# Nanobody substitutions at the surface of a four-helix bundle

## The starting design and its interface

The starting design was a 123-residue nanobody (VHH) that rested its CDR loops and one framework face against a four-helix bundle protein from the Microgenomates group. All structures and outcomes described here were predicted by computation, and none was checked by experiment.

Target sequence: MYNLEKRLEKFFERIIKLCKKCPITPITKRIIPQLVASGGSVPANWAEATEAMSKKDFIKSTKICRKEAKESKVWLKGLKIAVNSSDPEFDLLIQEANELTYILTSILTKTDTK

Starting nanobody sequence: EVQLVESGGGLVQPGGSLTLSCAASGFAVSINVMAWYRQAPGKKRELVAGILEDGTTLYMDSVKGRFTISRDNAKNSVYLQMNSLRAEDTAVYYCATRPLLLIGGRRVGQALWGQGTLVTVSS

Predicted starting complex, target first:
């Protein structure tokens, strides 16, 4: 059974695990908190969306969820450069962020037309 | 000594199938993110597929529905089943990870790559 909520929580968990493997440098010290914040906002805003009291609130929270997934991709790309790492989890998480953005866009499109 | 050894590459016709293998030694594939990459002549290395510690798989759009990554923990190996092969799949395929060593919790420094196995898709 598909569960978007669990997939988004796993996205955040994977971000945390990746960040724990990264060295703390003056550059990563600035990137890691941003990535953790955006990554955590993804499942948090989906939780808000699933508890929405109106269609308008659902759309708002889902748009924020999508925005935070896109932002996490930006920070992931930056962190990958900052650590100069070939850890495949960077590329896998960037691809997952793209997929999550696509899924959330599809949800918003269907919601807008109804 | 920590290493990855790829095998199973070869010449295949368009529409054909191949199975690539990646044998790991010195660490357990079951507790590491494992991935396949490929590099075609004149192009940058690109991600193809990955498998997470919990068995979750992920694929690039260019291979979805055609390729399947899998893992056999007992053989300490990762596989890439490639079906419906196309000329653009011609590349050297690499298995990659960043091993998590359980002994003392110390990480291995850099990512680990195999030497690669060549896949040629031509008529």
């Amino acid at each position: 059974m598909y569960n978007l909520e669990k997939r988004l929580e796993k996205f955040f968990e994977r971000i945390i695990k990746l960040c724990k493997k990264c060295p703390i440098t003056p550059i990563t010290k600035r990137i890691i908190p941003q990535l953790v914040a955006s990554g955590g906002s993804v499942p948090a805003n989906w939780a808000e969306a699933t508890e929405a009291m109106s269609k308008k609130d659902f759309i708002k929270s889902t748009k924020i969820c999508r925005k935070e997934a896109k932002e996490s991709k930006v920070w992931l790309k930056g962190l990958k450069i900052a650590v100069n790492s070939s850890d495949p989890e960077f590329d896998l998480l960037i691809q997952e962020a793209n997929e999550l953005t696509y899924i959330l866009t599809s949800i918003l499109t269907k919601t807008d037309t109804k | 000594e920590v290493q990855l050894v790829e095998s199973g590459g070869g010449l295949v016709q368009p529409g054909g199938s191949l199975t690539l293998s990646c044998a790991a030694s010195g660490f357990a594939v079951s507790i590491n993110v494992m991935a396949w990459y490929r590099q075609a002549p004149g192009k940058k290395r690109e991600l193809v597929a990955g498998i997470l510690e919990d068995g979750t798989t992920l694929y690039m759009d260019s291979v979805k529905g055609r390729f399947t990554i899998s893992r056999d923990n007992a053989k300490n190996s990762v596989y890439l089943q490639m079906n419906s092969l196309r000329a653009e799949d011609t590349a050297v395929y690499y298995c990659a990870t960043r091993p998590l060593l359980l002994i003392g919790g110390r990480r291995v420094g850099q990512a680990l790559w195999g030497q690669g196995t060549l896949v040629t898709v031509s008529s």

Residues are numbered sequentially along each chain, without an antibody numbering scheme.

At the centre of the interface, binder residues A35, Y37 and L47 covered a helical patch made of target P88, D91 and L92, and Y37 formed a hydrogen bond with D91. In CDR2, L52 lay against target R14, D54 and T56 engaged target K10, and L58 spanned target L92, Q95 and E96. Further along the framework, M60 touched target Q95, while D61 and K64 both sat near target E99. Binder R98, A111 and W113 met the target loop that precedes P88.

Each mutant was compared with its parent, the best design available at that point.

## The central patch and its basic surroundings

T97V replaced a CDR3 threonine that only grazed target P88. Against the parent, it likely lost on binding, and T97 was kept. The mutant could not be placed reliably on the target, so its contacts were unknown. Valine has nearly the shape of threonine but lacks the hydroxyl, which may have helped to organize the base of CDR3.

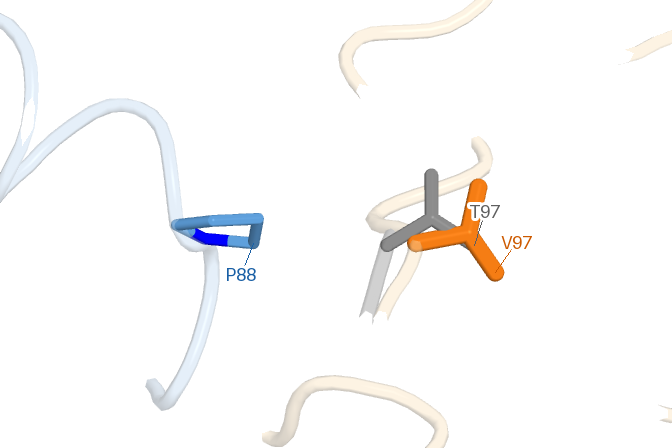
T97V laid onto the parent's pose near target P88, with the old side chain in gray, the new one in orange and the target in blue. Here and below, any dashes link polar atoms that lie close in one sampled model; only those that persist from model to model count as bonds in the text.

G50K put a lysine in place of a CDR2 glycine that made marginal contact with target L92. The substitution was predicted to render the nanobody less potent at binding and was not carried forward. No dependable binding mode emerged. A long, charged side chain probably fitted poorly where glycine had let the largely nonpolar centre of the site come close.

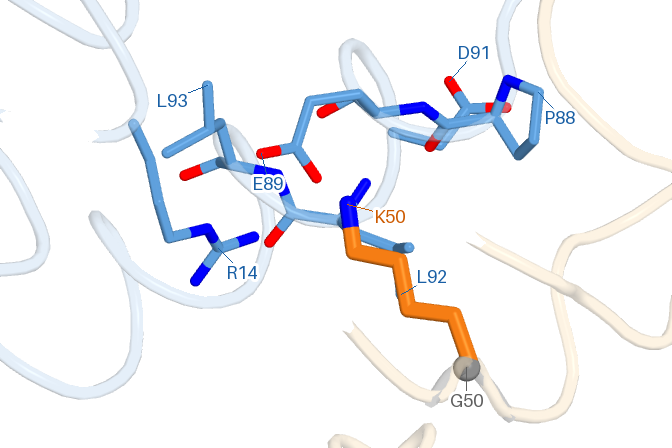
G50K superimposed on the parent's pose, among target R14, P88, E89, D91, L92 and L93.

R107L changed a CDR3 arginine that had no consistent contact with the target. Due to this substitution, the predicted interaction was undermined, and R107 stayed. The mutant's position on the target was uncertain, and direct contacts did not explain the loss.

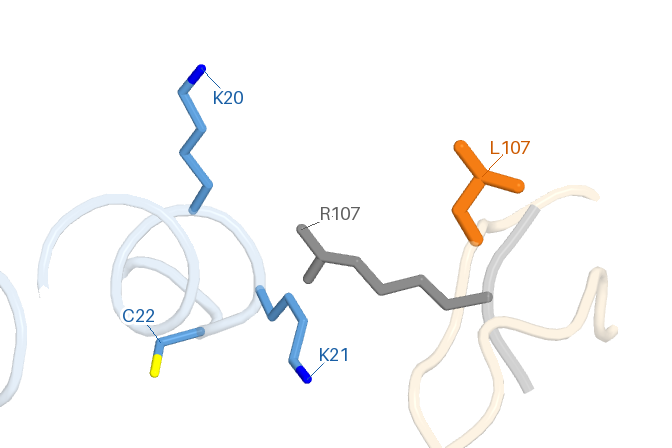
R107L laid onto the parent's pose, with target K20, K21 and C22.

D54N neutralized the CDR2 aspartate that formed a salt bridge with target K10. With this substitution, the target was expected to find the nanobody a looser partner, so D54 was retained. The modelled complex was too uncertain to assign new contacts. Asparagine preserves the size of aspartate and can still form hydrogen bonds, which suggested that the negative charge itself mattered.

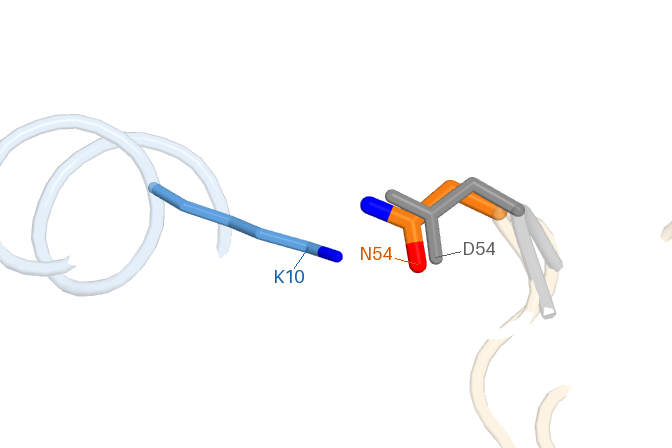
D54N superimposed on the parent's pose beside target K10.

L52D introduced an aspartate where a CDR2 leucine had rested against target R14. Predicted engagement of the target waned, and the starting design remained the parent. No well-defined pose was obtained. Although an acid might seem a natural partner for arginine, the arginine side chain also has a nonpolar stem, which leucine may have covered better than a short carboxylate could.

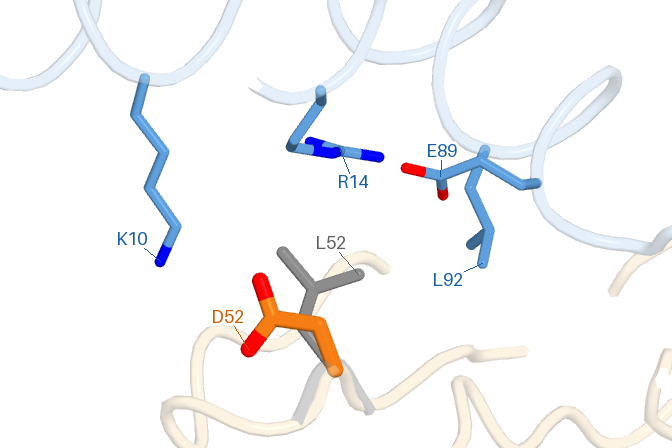
L52D laid onto the parent's pose, with target K10, R14, E89 and L92.

## The target surface from D87 to E96

R98H exchanged a CDR3 arginine that lay against target D87 and formed a salt bridge with it. The mutant's predicted affinity rose above that of the starting design, and it became the parent. H98 remained in contact with D87, with a hydrogen bond replacing the salt bridge. The compact ring may have fitted this loop better than the long, flexible arginine, and a full positive charge appeared unnecessary.

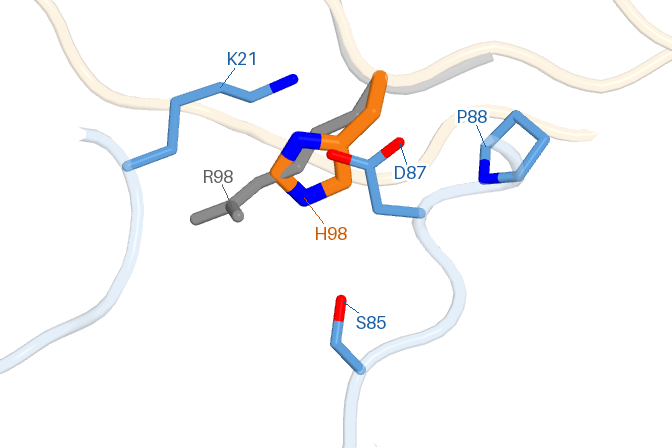
R98H with target K21, S85, D87 and P88.

A35V enlarged the CDR1 alanine that sat against target P88. Compared with the parent, it likely lost on binding by a wide margin, and A35 was kept. The mutant had no reliable placement on the target. Alanine probably already filled the space beside the rigid proline ring, leaving little room for a branched side chain.

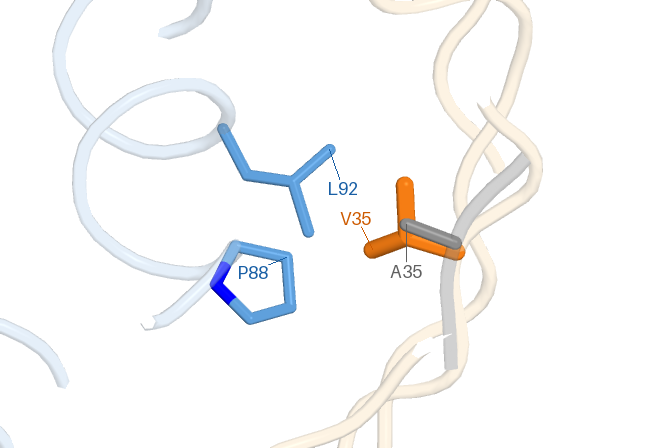
A35V beside target P88 and L92.

L58R replaced the CDR2 leucine that lay across target L92, Q95 and E96. It was predicted to make the nanobody more potent at binding and was carried forward with R98H. R58 gave up the leucine's packing and formed a salt bridge with target E96, while also approaching the like charges of target R7 and R14. Pairing with the glutamate apparently outweighed both the lost packing and any repulsion.

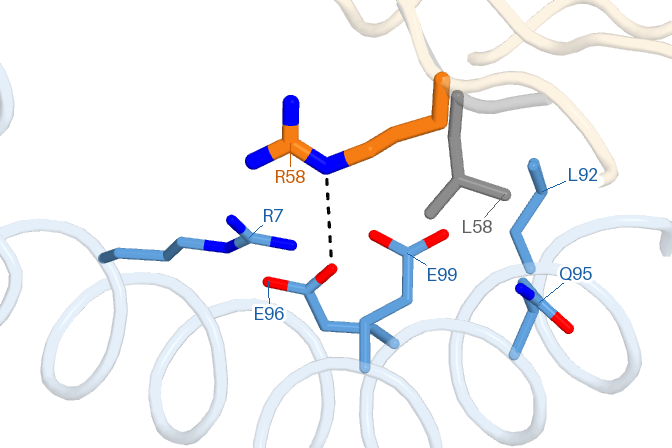
L58R with target R7, L92, Q95, E96 and E99.

V33L lengthened a CDR1 valine that only just reached target P88, E89 and L92. The predicted strength of the interaction was essentially undisturbed, and the substitution was not adopted. L33 settled more fully against those residues, and binder W113 gained a hydrogen bond to target S86. The added contacts brought no clear benefit, so contact alone was a poor guide here.

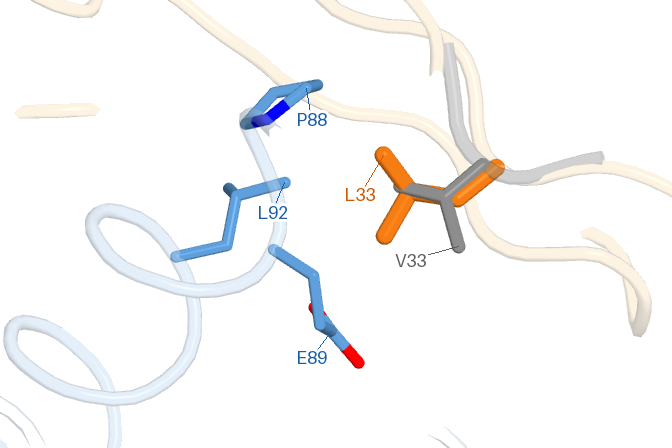
V33L facing target P88, E89 and L92.

## Target lysines K21 and K10

L100V shortened a CDR3 leucine that, in this parent, leaned on target K21. The target was expected to find this mutant a largely unchanged partner, and L100 remained. V100 made no persistent contact with the target, which suggested that the leucine's contact with K21 had contributed little.

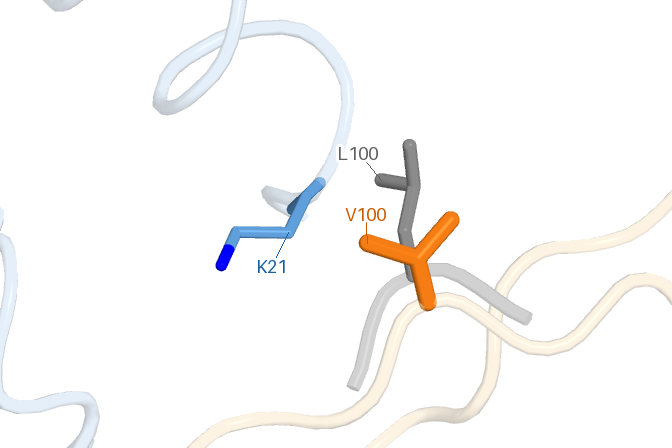
L100V with target K21.

D54K reversed the charge of the CDR2 aspartate paired with target K10. Modelled engagement of the target waned sharply, and the parent was retained. No trustworthy pose was found, but in the parent's arrangement the new lysine would have faced another positive charge. Together with D54N, this pointed to an electrostatic role for binder position 54: removing the charge was unfavorable, and reversing it, albeit in a different parent, was much more so.

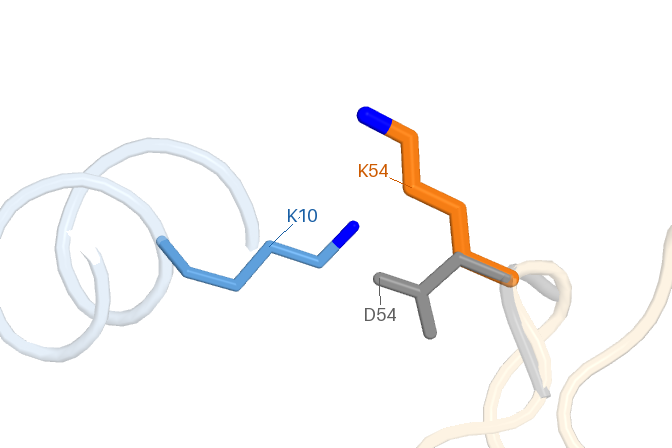
D54K laid onto the parent's pose beside target K10.

## The N84 to D87 loop and neighbouring contacts

A111D placed an aspartate at a CDR3 position where alanine had touched target S86. The mutant's computed affinity rose far above the parent's, and A111D joined R98H+L58R. D111 lay against target S85 and S86 and formed hydrogen bonds with S85 and with the backbone of S86 and D87. Binder H98 meanwhile lost its hydrogen bond to target D87. Loops often expose backbone NH groups that suit a carboxylate, and engaging them probably more than repaid that loss.

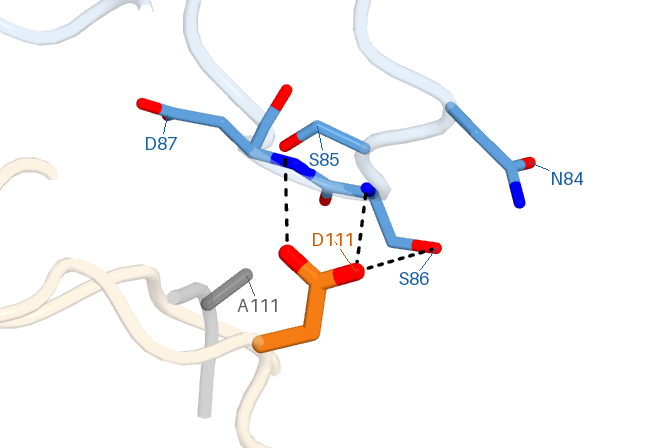
A111D at the target loop formed by N84, S85, S86 and D87.

G109Y added an aromatic side chain at a CDR3 glycine that had no stable target contact. Against the parent, it likely won on binding, and it was carried forward. Y109 lay against target K21. A tyrosine ring can cover the methylene chain of lysine and interact favorably with its charged tip, either of which may have contributed.

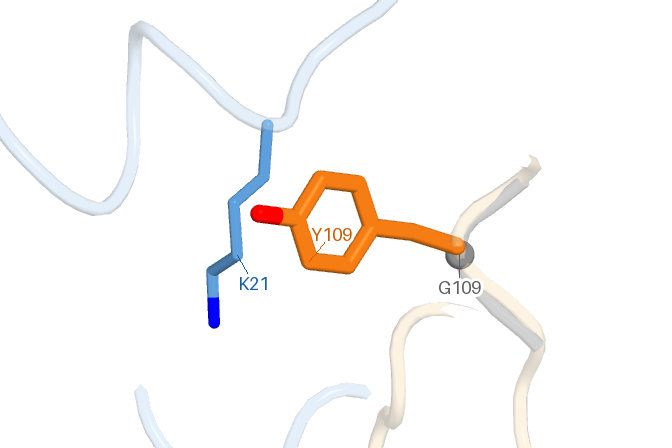
G109Y beside target K21.

A35V was next examined in the R98H+L58R+A111D+G109Y parent, where the alanine still rested on target P88. It was predicted to leave the nanobody far less potent at binding and was discarded. This time the contacts could be read: V35 touched target P88 and L92, while binder M60 lost contact with target Q95. The extra bulk may have wedged the surfaces apart, consistent with the large predicted loss in both backgrounds.

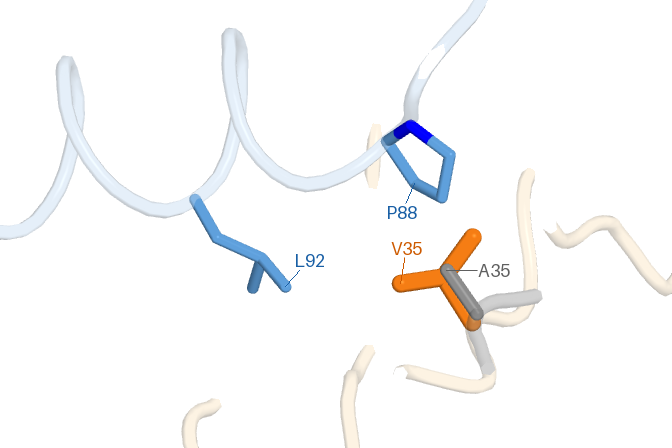
A35V in the later parent, with target P88 and L92.

Y109D swapped the CDR3 tyrosine lying on target K21 for an aspartate. Due to this change, the modelled interaction was severely undermined, and Y109 was kept. D109 scarcely reached K21, and renewed contact between binder L100 and that lysine did not compensate. This position seemed to depend on reach and packing surface, which an opposite charge on a short side chain could not replace.

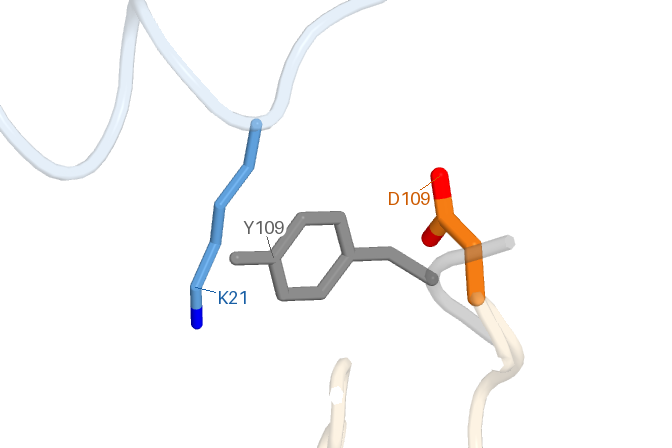
Y109D beside target K21.

D111N converted the CDR3 aspartate bonded to target S85 and the S86 and D87 backbone into its amide. The target was expected to find this mutant a looser partner, so D111 was retained. N111 still lay against S85 and S86 and kept the bond to the S86 backbone, but those to S85 and the D87 backbone were gone. Asparagine carries a donor in place of one acceptor oxygen and has no charge, which probably made it a poorer match for the loop's donors.

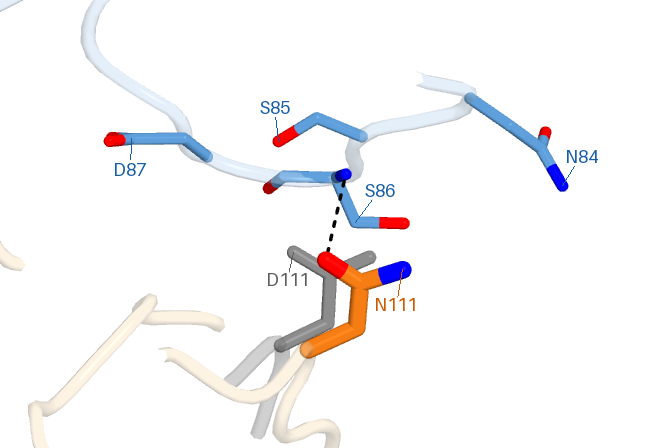
D111N with target N84, S85, S86 and D87.

## The interface as a whole

The best design was L58R+R98H+G109Y+A111D. It was predicted to bind far better than the starting design, and its interface was modelled with confidence.

Final nanobody sequence: EVQLVESGGGLVQPGGSLTLSCAASGFAVSINVMAWYRQAPGKKRELVAGILEDGTTRYMDSVKGRFTISRDNAKNSVYLQMNSLRAEDTAVYYCATHPLLLIGGRRVYQDLWGQGTLVTVSS

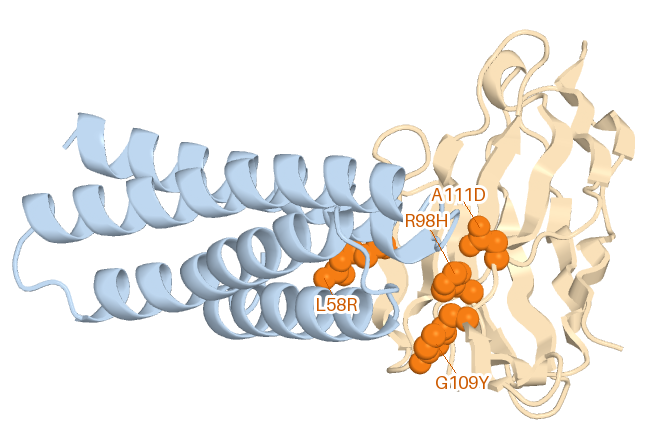
The whole final complex, with the target in pale blue, the binder in pale orange and the side chains that differ from the start as orange spheres.

The predictions favored a close fit over target P88 and L92, with small residues at binder positions 35 and 50. Binder Y37 and L47 completed this centre, and M60, K64 and W113 added contacts around it, although none of these framework residues was varied.

Around the centre, the predictions favored an aspartate at binder position 111 to accept hydrogen bonds from the target's S85 to D87 loop, and histidine over arginine at 98. They also favored an acid at 54 opposite target K10, an arginine at 58 opposite target E96, a leucine at 52 against target R14 and a tyrosine at 109 against target K21.

The binder changes to avoid, by the same predictions, were added bulk at 35, lysine at 50, loss of the negative charge at 54 or 111, and the less readily explained T97V and R107L. A basic target residue did not always call for an acidic partner: aspartate suited K10, whereas R14 and K21 appeared better served by side chains that could lie along them.